Designing a nanobody against a Bacillota NUDIX hydrolase

The target is a NUDIX hydrolase from Bacillota: MEKDSSYQLNQQGFRYKAAAIIIEQGTVAFMTNPDEDYYYPLGGAVQLGESSEAAVKHEVLEETGQAYKIDRLLFVHENFFKPDSGQLAGLNCHEISIYYLMTSKGHQFPSLSDDEAAE

The starting nanobody, numbered sequentially along its chain, is: QVQLQESGGGLVQAGGSLRLSCAASGSTSDIFLTGWYRQAPGKLRELVAAILSTGITLYADSVKGRFTISRDNAKNTVYLQMNSLKAEDTAVYYCNAFTFGGEGIPVYWGQGTQVTVSS

Predicted structure:
């Protein structure tokens, strides 16, 4: 059973994610949800025992259908929020996301996936 | 919330130069990516150049070597220096900003500034 690198204690939660910035033919890829008016970065949770580099590579493959290589680490984003719904509802969440720039392949993103280009 | 104001557009002869400005106000410390886009009549909007909060820049192939994106953090302003302008550069130019905010990535757009390159 795979487990996220996460932790809960009382009213506090921690989670660890890896995210990708992908730029192809002058577009930036983000995930979009038709029911919401904001974007999500490509990527996902880092599993226990998994490096963030491995996590971002397999999440990008799952989300885009394409294997991407890492160009470089960009920055680390630290986020604090208290979700209203879901498994973490009511917890004071502390989230660390490592952002990687992925190497361009020189083509447009595959159509009809959750990796649509950011505007 | 972030508000963006473009300026610096106008009419210029082919081979000339213009500098566009994208001034940001409001919660500007959360901006991690700012981009310049353009839309010519009858065409889709396309990314021209972008700059990450880390200083990393990217350009569309059609403008490489002619356009330079830069940022002045003290003024919360991103610039697009456009040199060696061509008729094909005629378009409405828009800037946008992607921000960190809770669970998603809100995006904000300016209203656009017209650039017209005459031969």
């Amino acid at each position: 059973m795979e487990k996220d690198s996460s932790y809960q204690l009382n009213q506090q939660g921690f989670r660890y994610k890896a995210a990708a910035i992908i730029i192809e033919q002058g577009t930036v890829a983000f995930m979009t949800n038709p029911d919401e008016d904001y974007y999500y970065p490509l990527g996902g949770a880092v599993q226990l025992g998994e490096s963030s580099e491995a996590a971002v590579k397999h999440e990008v493959l799952e989300e885009t259908g394409q294997a991407y290589k890492i160009d470089r680490l960009l920055f680390v984003h630290e986020n604090f929020f208290k979700p209203d719904s879901g498994q973490l509802a009511g917890l004071n969440c502390h989230e660390i996301s490592i952002y990687y720039l992925m190497t361009s392949k020189g083509h447009q993103f595959p159509s009809l996936s959750d990796d649509e280009a950011a505007e | 919330q972030v508000q963006l104001q473009e300026s610096g557009g106008g009419l210029v002869q082919a081979g000339g130069s213009l500098r566009l400005s994208c001034a940001a106000s409001g919660s500007t410390s959360d901006i991690f990516l700012t981009g310049w886009y353009r839309q010519a009549p009858g065409k889709l909007r396309e990314l021209v150049a972008a700059i990450l909060s880390t200083g990393i820049t990217l350009y569309a192939d059609s403008v490489k070597g002619r356009f330079t994106i830069s940022r002045d953090n003290a003024k919360n302003t991103v610039y697009l220096q456009m040199n060696s302008l061509k008729a094909e550069d005629t378009a409405v130019y828009y800037c946008n900003a992607f921000t960190f905010g809770g669970e998603g990535i809100p995006v904000y757009w300016g209203q656009g500034t017209q650039v017209t390159v005459s031969s």

All structures and binding effects described here are computed predictions rather than measurements.

Round 1 makes the swap Ile56Val in the binder's CDR2, and predicted binding is about the same. The side chain loses a carbon but stays branched and hydrophobic. Neither version can be placed reliably on the target, so there are no contacts to compare. The starting design remains the parent.

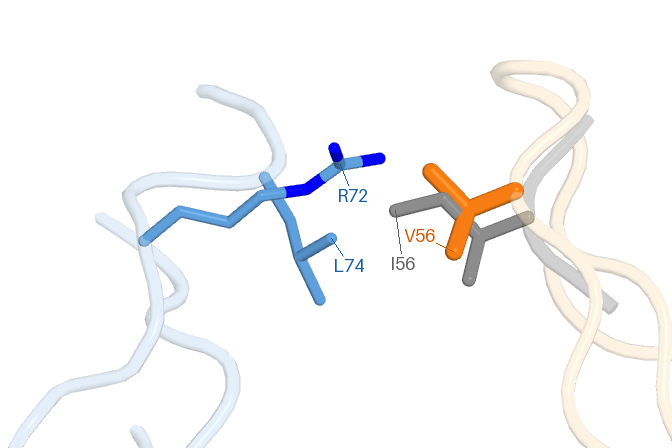
Ile56Val, with the old side chain in gray, the new one in orange and target Arg72 and Leu74 in blue. Only one of the repeated predictions is pictured each time, with dashes for its possible hydrogen bonds; the discussion ignores those that don't recur across predictions.

Round 2, Thr54Ser + Asn96His + Phe100Tyr + Gly102Ser, is predicted to bind worse. CDR2 loses a methyl group, while CDR3 gains an imidazole and hydroxyl groups and gives up a flexible glycine. The binding mode is still uncertain, so contacts cannot explain the decline.

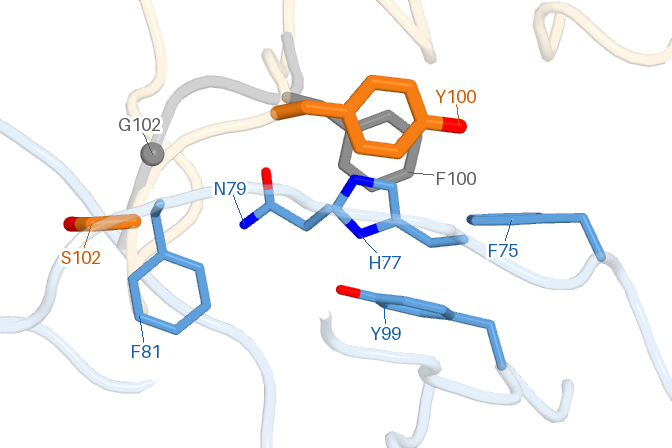
Phe100Tyr and Gly102Ser with target Phe75, His77, Asn79, Phe81 and Tyr99.

Round 3 tries Asn96Val + Phe100Val, which comes out behind in the prediction. Branched valines replace an amide and an aromatic ring in CDR3. Again there is no dependable model of the complex to interpret, and the parent stays.

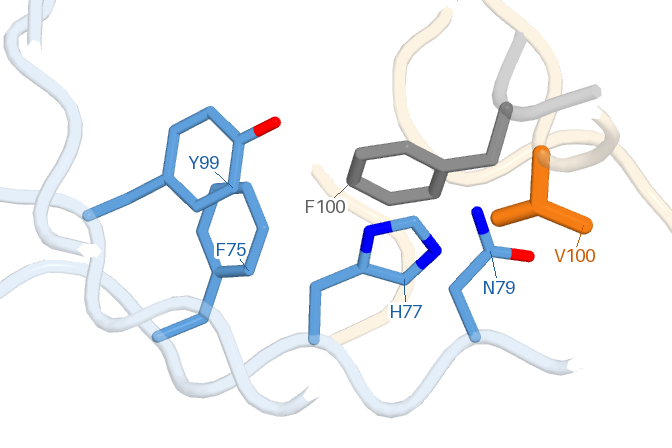
Phe100Val with target Phe75, His77, Asn79 and Tyr99.

In round 4, Gly104Arg is predicted to bind far better. The nanobody now settles into a well-defined position, with the new CDR3 arginine lying against target Tyr38 and Tyr40 and forming a salt bridge with target Asp84. A long, positively charged side chain suits aromatic rings beside an acid, and replacing glycine may also steady the loop. This design becomes the parent.

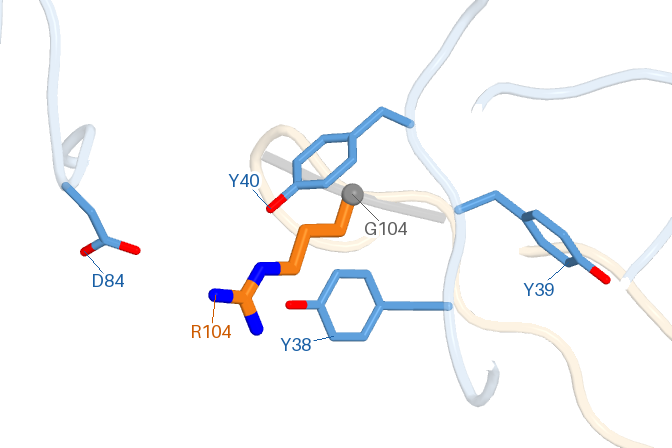
Gly104Arg with target Tyr38, Tyr39, Tyr40 and Asp84.

Round 5, Phe98Tyr + Gly102Ala + Glu103Thr + Ile105Gly, gives a far poorer predicted binder. In the parent, Glu103 pairs with target Arg15, and Ile105 fits against target Phe30, Tyr39 and Pro41. Threonine has no charge and glycine no side chain to offer there. These losses could explain why the complex is no longer well defined, though no swap is isolated.

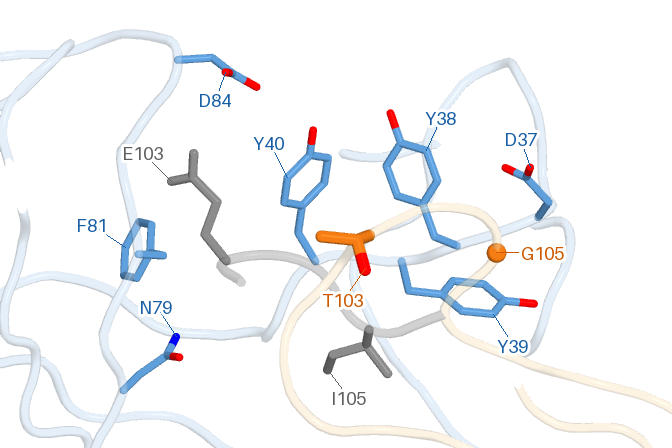
Glu103Thr and Ile105Gly, overlaid on the parent's pose, with target Asp37, Tyr38, Tyr39, Tyr40, Asn79, Phe81 and Asp84.

Round 6 introduces Glu103Met + Val107Tyr and is predicted to weaken binding greatly. Methionine cannot keep the salt bridge to target Arg15. Tyrosine adds bulk where binder Val107 rested on target Tyr39 and made a backbone hydrogen bond with target Asp37. The variant has no reliable placement, and either swap could be responsible.

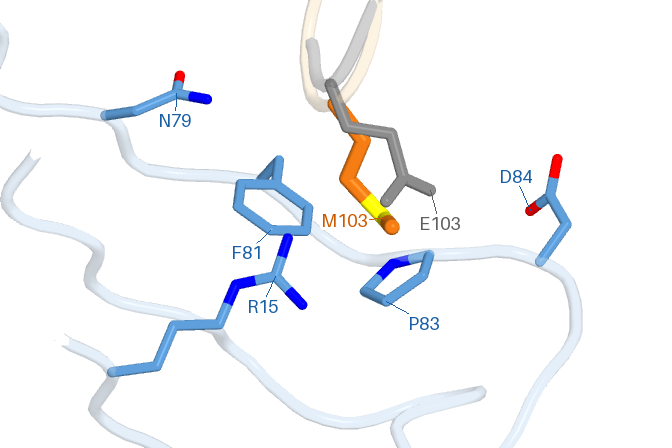
Glu103Met with target Arg15, Asn79, Phe81, Pro83 and Asp84.

In round 7, Phe100Gln + Pro106Asp comes out far behind in the prediction. Binder Phe100 sits among the rings of target Phe75, His77 and Tyr99. Glutamine still touches His77 and hydrogen bonds to Tyr99, but loses Phe75. Binder Pro106 only grazed target Asp37 and Tyr38, and aspartate finds no lasting partner. The nanobody shifts, giving up CDR1 contacts and gaining others through CDR2 and the framework. Lost ring packing and a looser loop are both plausible causes.

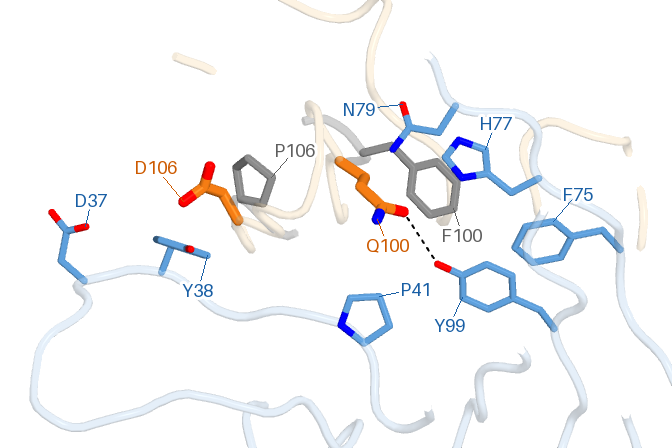
Phe100Gln and Pro106Asp with target Asp37, Tyr38, Pro41, Phe75, His77, Asn79 and Tyr99.

Round 8, Gly102Pro, is predicted to bind worse. The glycine's backbone hydrogen bond to target Asn79 disappears, and proline leans on target Phe81 instead. Proline restricts the backbone and has no amide hydrogen, so it probably suits this part of CDR3 poorly despite the added packing.

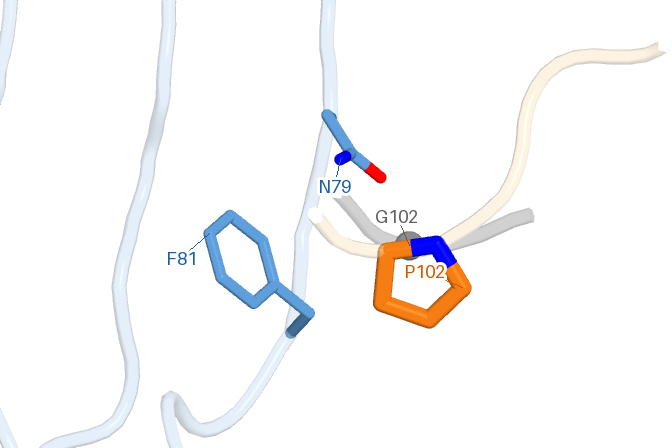
Gly102Pro with target Asn79 and Phe81.

Round 9 combines Ser53Arg + Phe100Ser, a poorer predicted binder. Binder Ser53 just brushed target Phe75, and arginine makes no persistent contact. Serine at 100 hydrogen bonds to target His77 but gives up the packing across the aromatic patch, and the nanobody moves. As with glutamine, a polar contact seems a poor substitute for the ring.

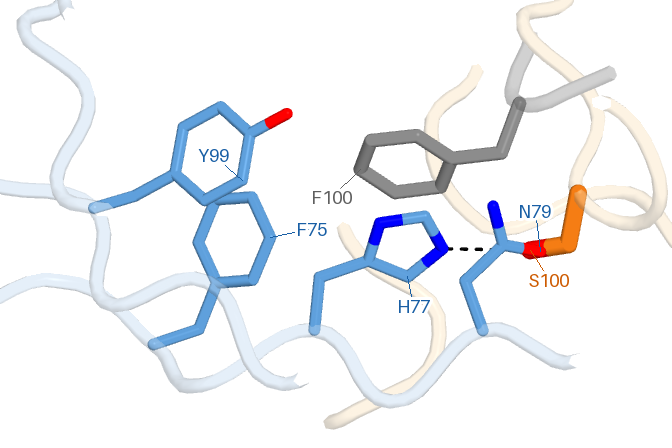
Phe100Ser with target Phe75, His77, Asn79 and Tyr99.

In round 10, Leu33Ile is predicted to weaken binding. This CDR1 leucine reaches target Ile23, Val28 and Phe30, whereas isoleucine meets only target Ile21. The side chains are equal in size and both hydrophobic, which suggests that branching next to the backbone fits these strands less well.

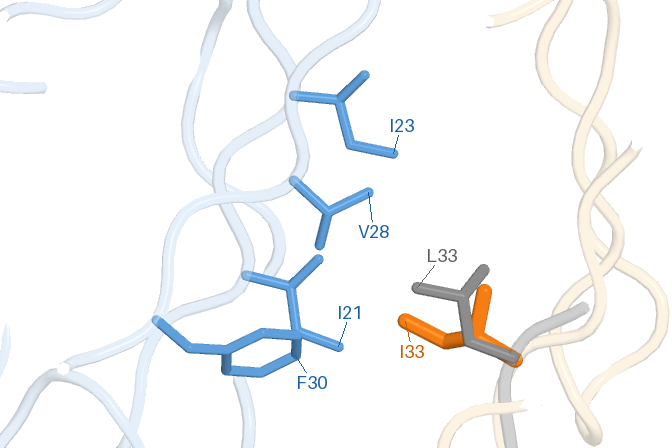
Leu33Ile with target Ile21, Ile23, Val28 and Phe30.

Round 11, Leu33Phe + Phe98Tyr + Glu103Phe + Ile105Leu, is predicted to bind far worse. Binder Phe33 retains only target Val28, a contact that binder Tyr98 loses. Phenylalanine at 103 still lies against target Phe81 and Pro83 but cannot pair with Arg15. Leucine at 105 preserves the old contacts and adds target Tyr40. The missing salt bridge and thinner CDR1 packing are therefore the likelier causes.

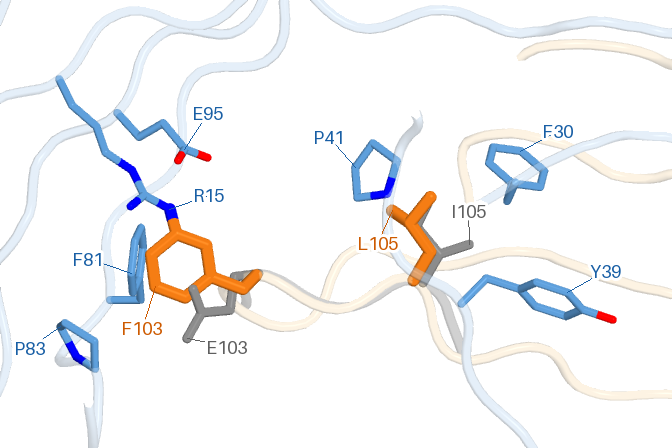
Ile105Leu and Glu103Phe with target Arg15, Phe30, Tyr39, Pro41, Phe81, Pro83 and Glu95.

Round 12 tries Phe98Leu + Arg104Gly and falls far behind in the prediction. The binder loses both the ring that met target Val28, Phe30 and Tyr39 and the arginine that engaged target Tyr38, Tyr40 and Asp84. Its placement becomes uncertain again. That agrees with the effect of arginine in round 4, though the leucine may contribute.

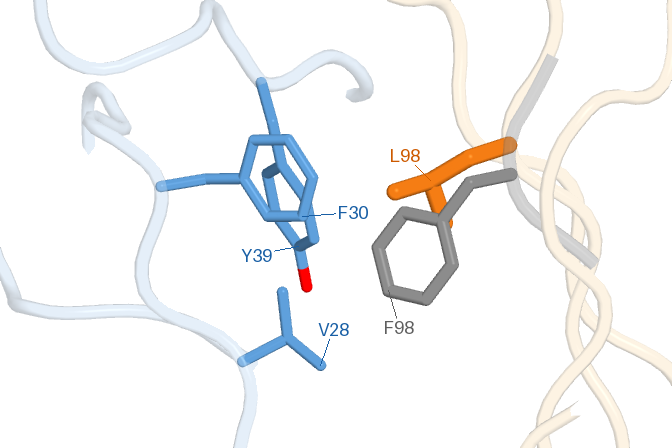
Phe98Leu with target Val28, Phe30 and Tyr39.

In round 13, Ile105Tyr makes a poorer predicted binder. Tyrosine keeps the backbone hydrogen bond with target Tyr39 and adds a hydrogen bond to target Glu95, but no longer touches target Phe30. The nanobody shifts, and its Glu103 loses the salt bridge to target Arg15. The larger ring appears to fit only at its neighbours' expense, and the round 4 design remains the parent.

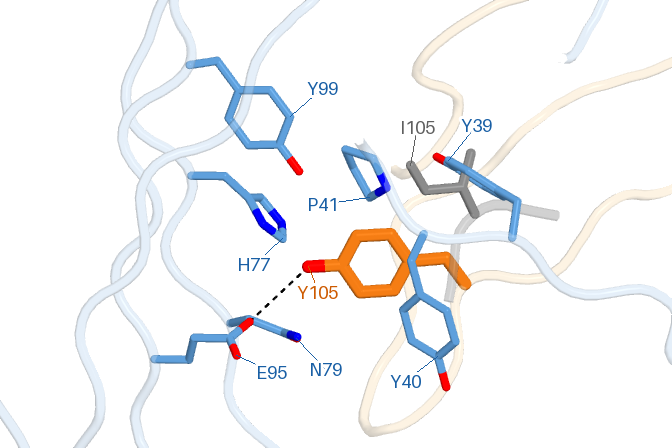
Ile105Tyr with target Tyr39, Tyr40, Pro41, His77, Asn79, Glu95 and Tyr99.

Round 14, Asp30Asn + Leu52Val + Thr57Glu + Phe98Tyr, is predicted to bind better. Binder position 52 moves from target Leu74 to Phe75, while binder Ile56 takes up Leu74 and framework Leu47 reaches target Ile23. Binder Tyr98 keeps target Val28 and Phe30 but leaves Tyr39. Binder positions 30 and 57 have no stable contact before or after.

Some contacts are lost, including the backbone bond from binder Val107 to target Asp37, and binder Glu103 comes near the like charge of target Glu95. Better CDR2 packing may outweigh these costs, but no single swap can take the credit. All four pass into the new parent.

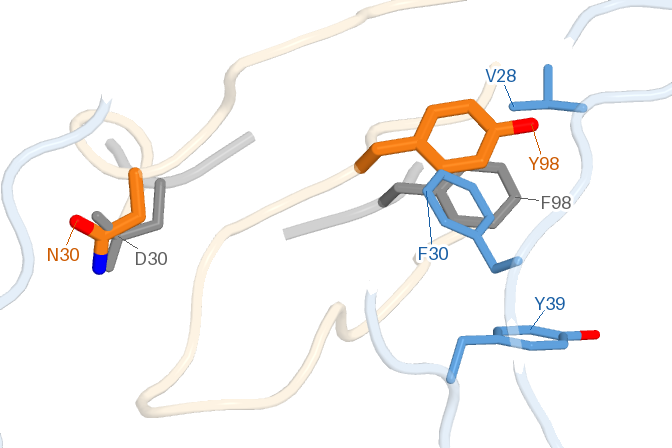
Phe98Tyr and Asp30Asn with target Val28, Phe30 and Tyr39.

Round 15 introduces Gly101Lys + Val107Glu and is predicted to strengthen binding. Lysine, like the glycine before it, has no lasting target partner, and glutamate rests on target Tyr39 as valine did, so their own contacts do not explain the gain. Elsewhere, binder Val52 adds target Leu74, binder Thr54 meets target Phe75, and binder Glu103 is no longer close to target Glu95. The benefit may be indirect. Both swaps join the parent.

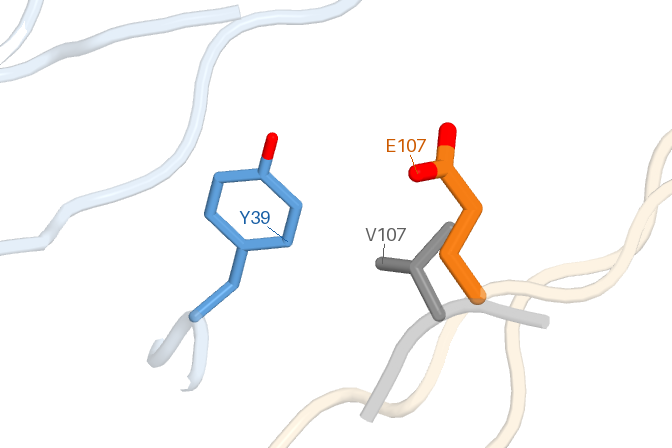
Val107Glu with target Tyr39.

In round 16, Tyr98Gly + Phe100Thr is a far poorer predicted binder. Glycine abandons target Phe30, and threonine holds target His77 without reaching Phe75 or Tyr99. Binder Phe32, Leu33 and Val52 also lose contacts. Removing both rings probably hollows out the hydrophobic centre of the interface.

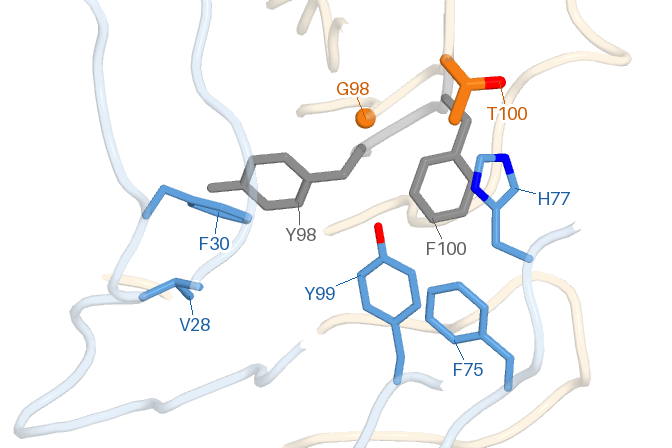
Phe100Thr and Tyr98Gly with target Val28, Phe30, Phe75, His77 and Tyr99.

Round 17, Val52Ile + Gly102Leu, comes out behind in the prediction. Isoleucine keeps target Leu74 and Phe75, and leucine keeps the backbone hydrogen bond to target Asn79. Binder Thr54 slips off target Phe75, while binder Phe32 gains target Ile21. These small differences do not clearly explain the result, and the parent is retained.

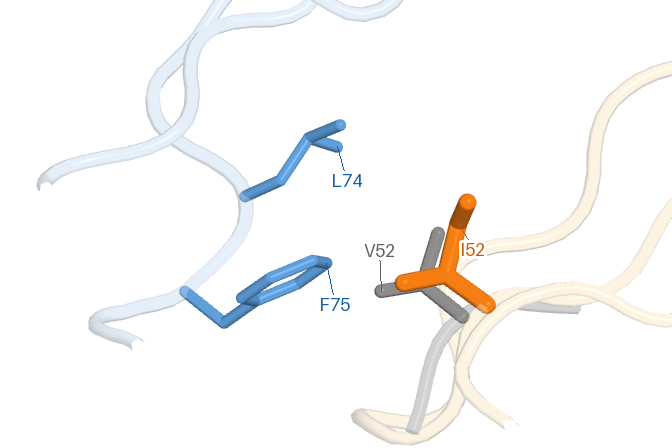
Val52Ile with target Leu74 and Phe75.

The best design is the one from round 15, carrying Asp30Asn + Leu52Val + Thr57Glu + Phe98Tyr + Gly101Lys + Gly104Arg + Val107Glu. It is predicted to bind far better than the start, with a confidently modelled interface.

Its sequence is: QVQLQESGGGLVQAGGSLRLSCAASGSTSNIFLTGWYRQAPGKLRELVAAIVSTGIELYADSVKGRFTISRDNAKNTVYLQMNSLKAEDTAVYYCNAYTFKGERIPEYWGQGTQVTVSS

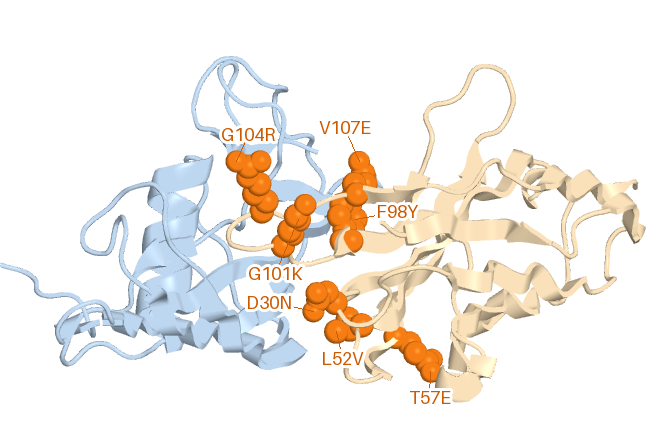
The whole final complex, with the target in pale blue, the binder in pale orange and side chains that differ from the start as orange spheres.

Against this target, the predictions favor a CDR3 that combines hydrophobic packing with well-placed charges. Arginine at binder position 104 has the clearest support, since that swap alone brings a large predicted gain. In the final model it keeps target Tyr38 but not the Asp84 salt bridge, so its value may lie beyond charge pairing. Position 100 favors phenylalanine against target Phe75, His77 and Tyr99, and position 103 favors glutamate opposite target Arg15, although neither is ever changed alone. Position 105 suits an aliphatic side chain such as isoleucine, lying on target Phe30, Tyr39 and Pro41 with its backbone bonded to Tyr39. Phenylalanine or tyrosine at 98 covers target Phe30, and glycine at 102 supplies a backbone bond to target Asn79.

Around that loop, the favored binder covers the target's hydrophobic strands. Its Phe32 meets target Phe30 and Phe75, its Leu33 meets target Val28, and framework Leu47 meets target Ile23 and Gly26. In CDR2, Val52, Thr54 and Ile56 gather around target Leu74 and Phe75.

The predictions disfavor isoleucine at binder position 33, proline at 102, glycine at 104 and tyrosine at 105. Combined swaps also argue against small or polar residues at 100 and uncharged ones at 103. In these models, designs that gain a side-chain hydrogen bond at 100 or 105 while giving up hydrophobic packing come out behind.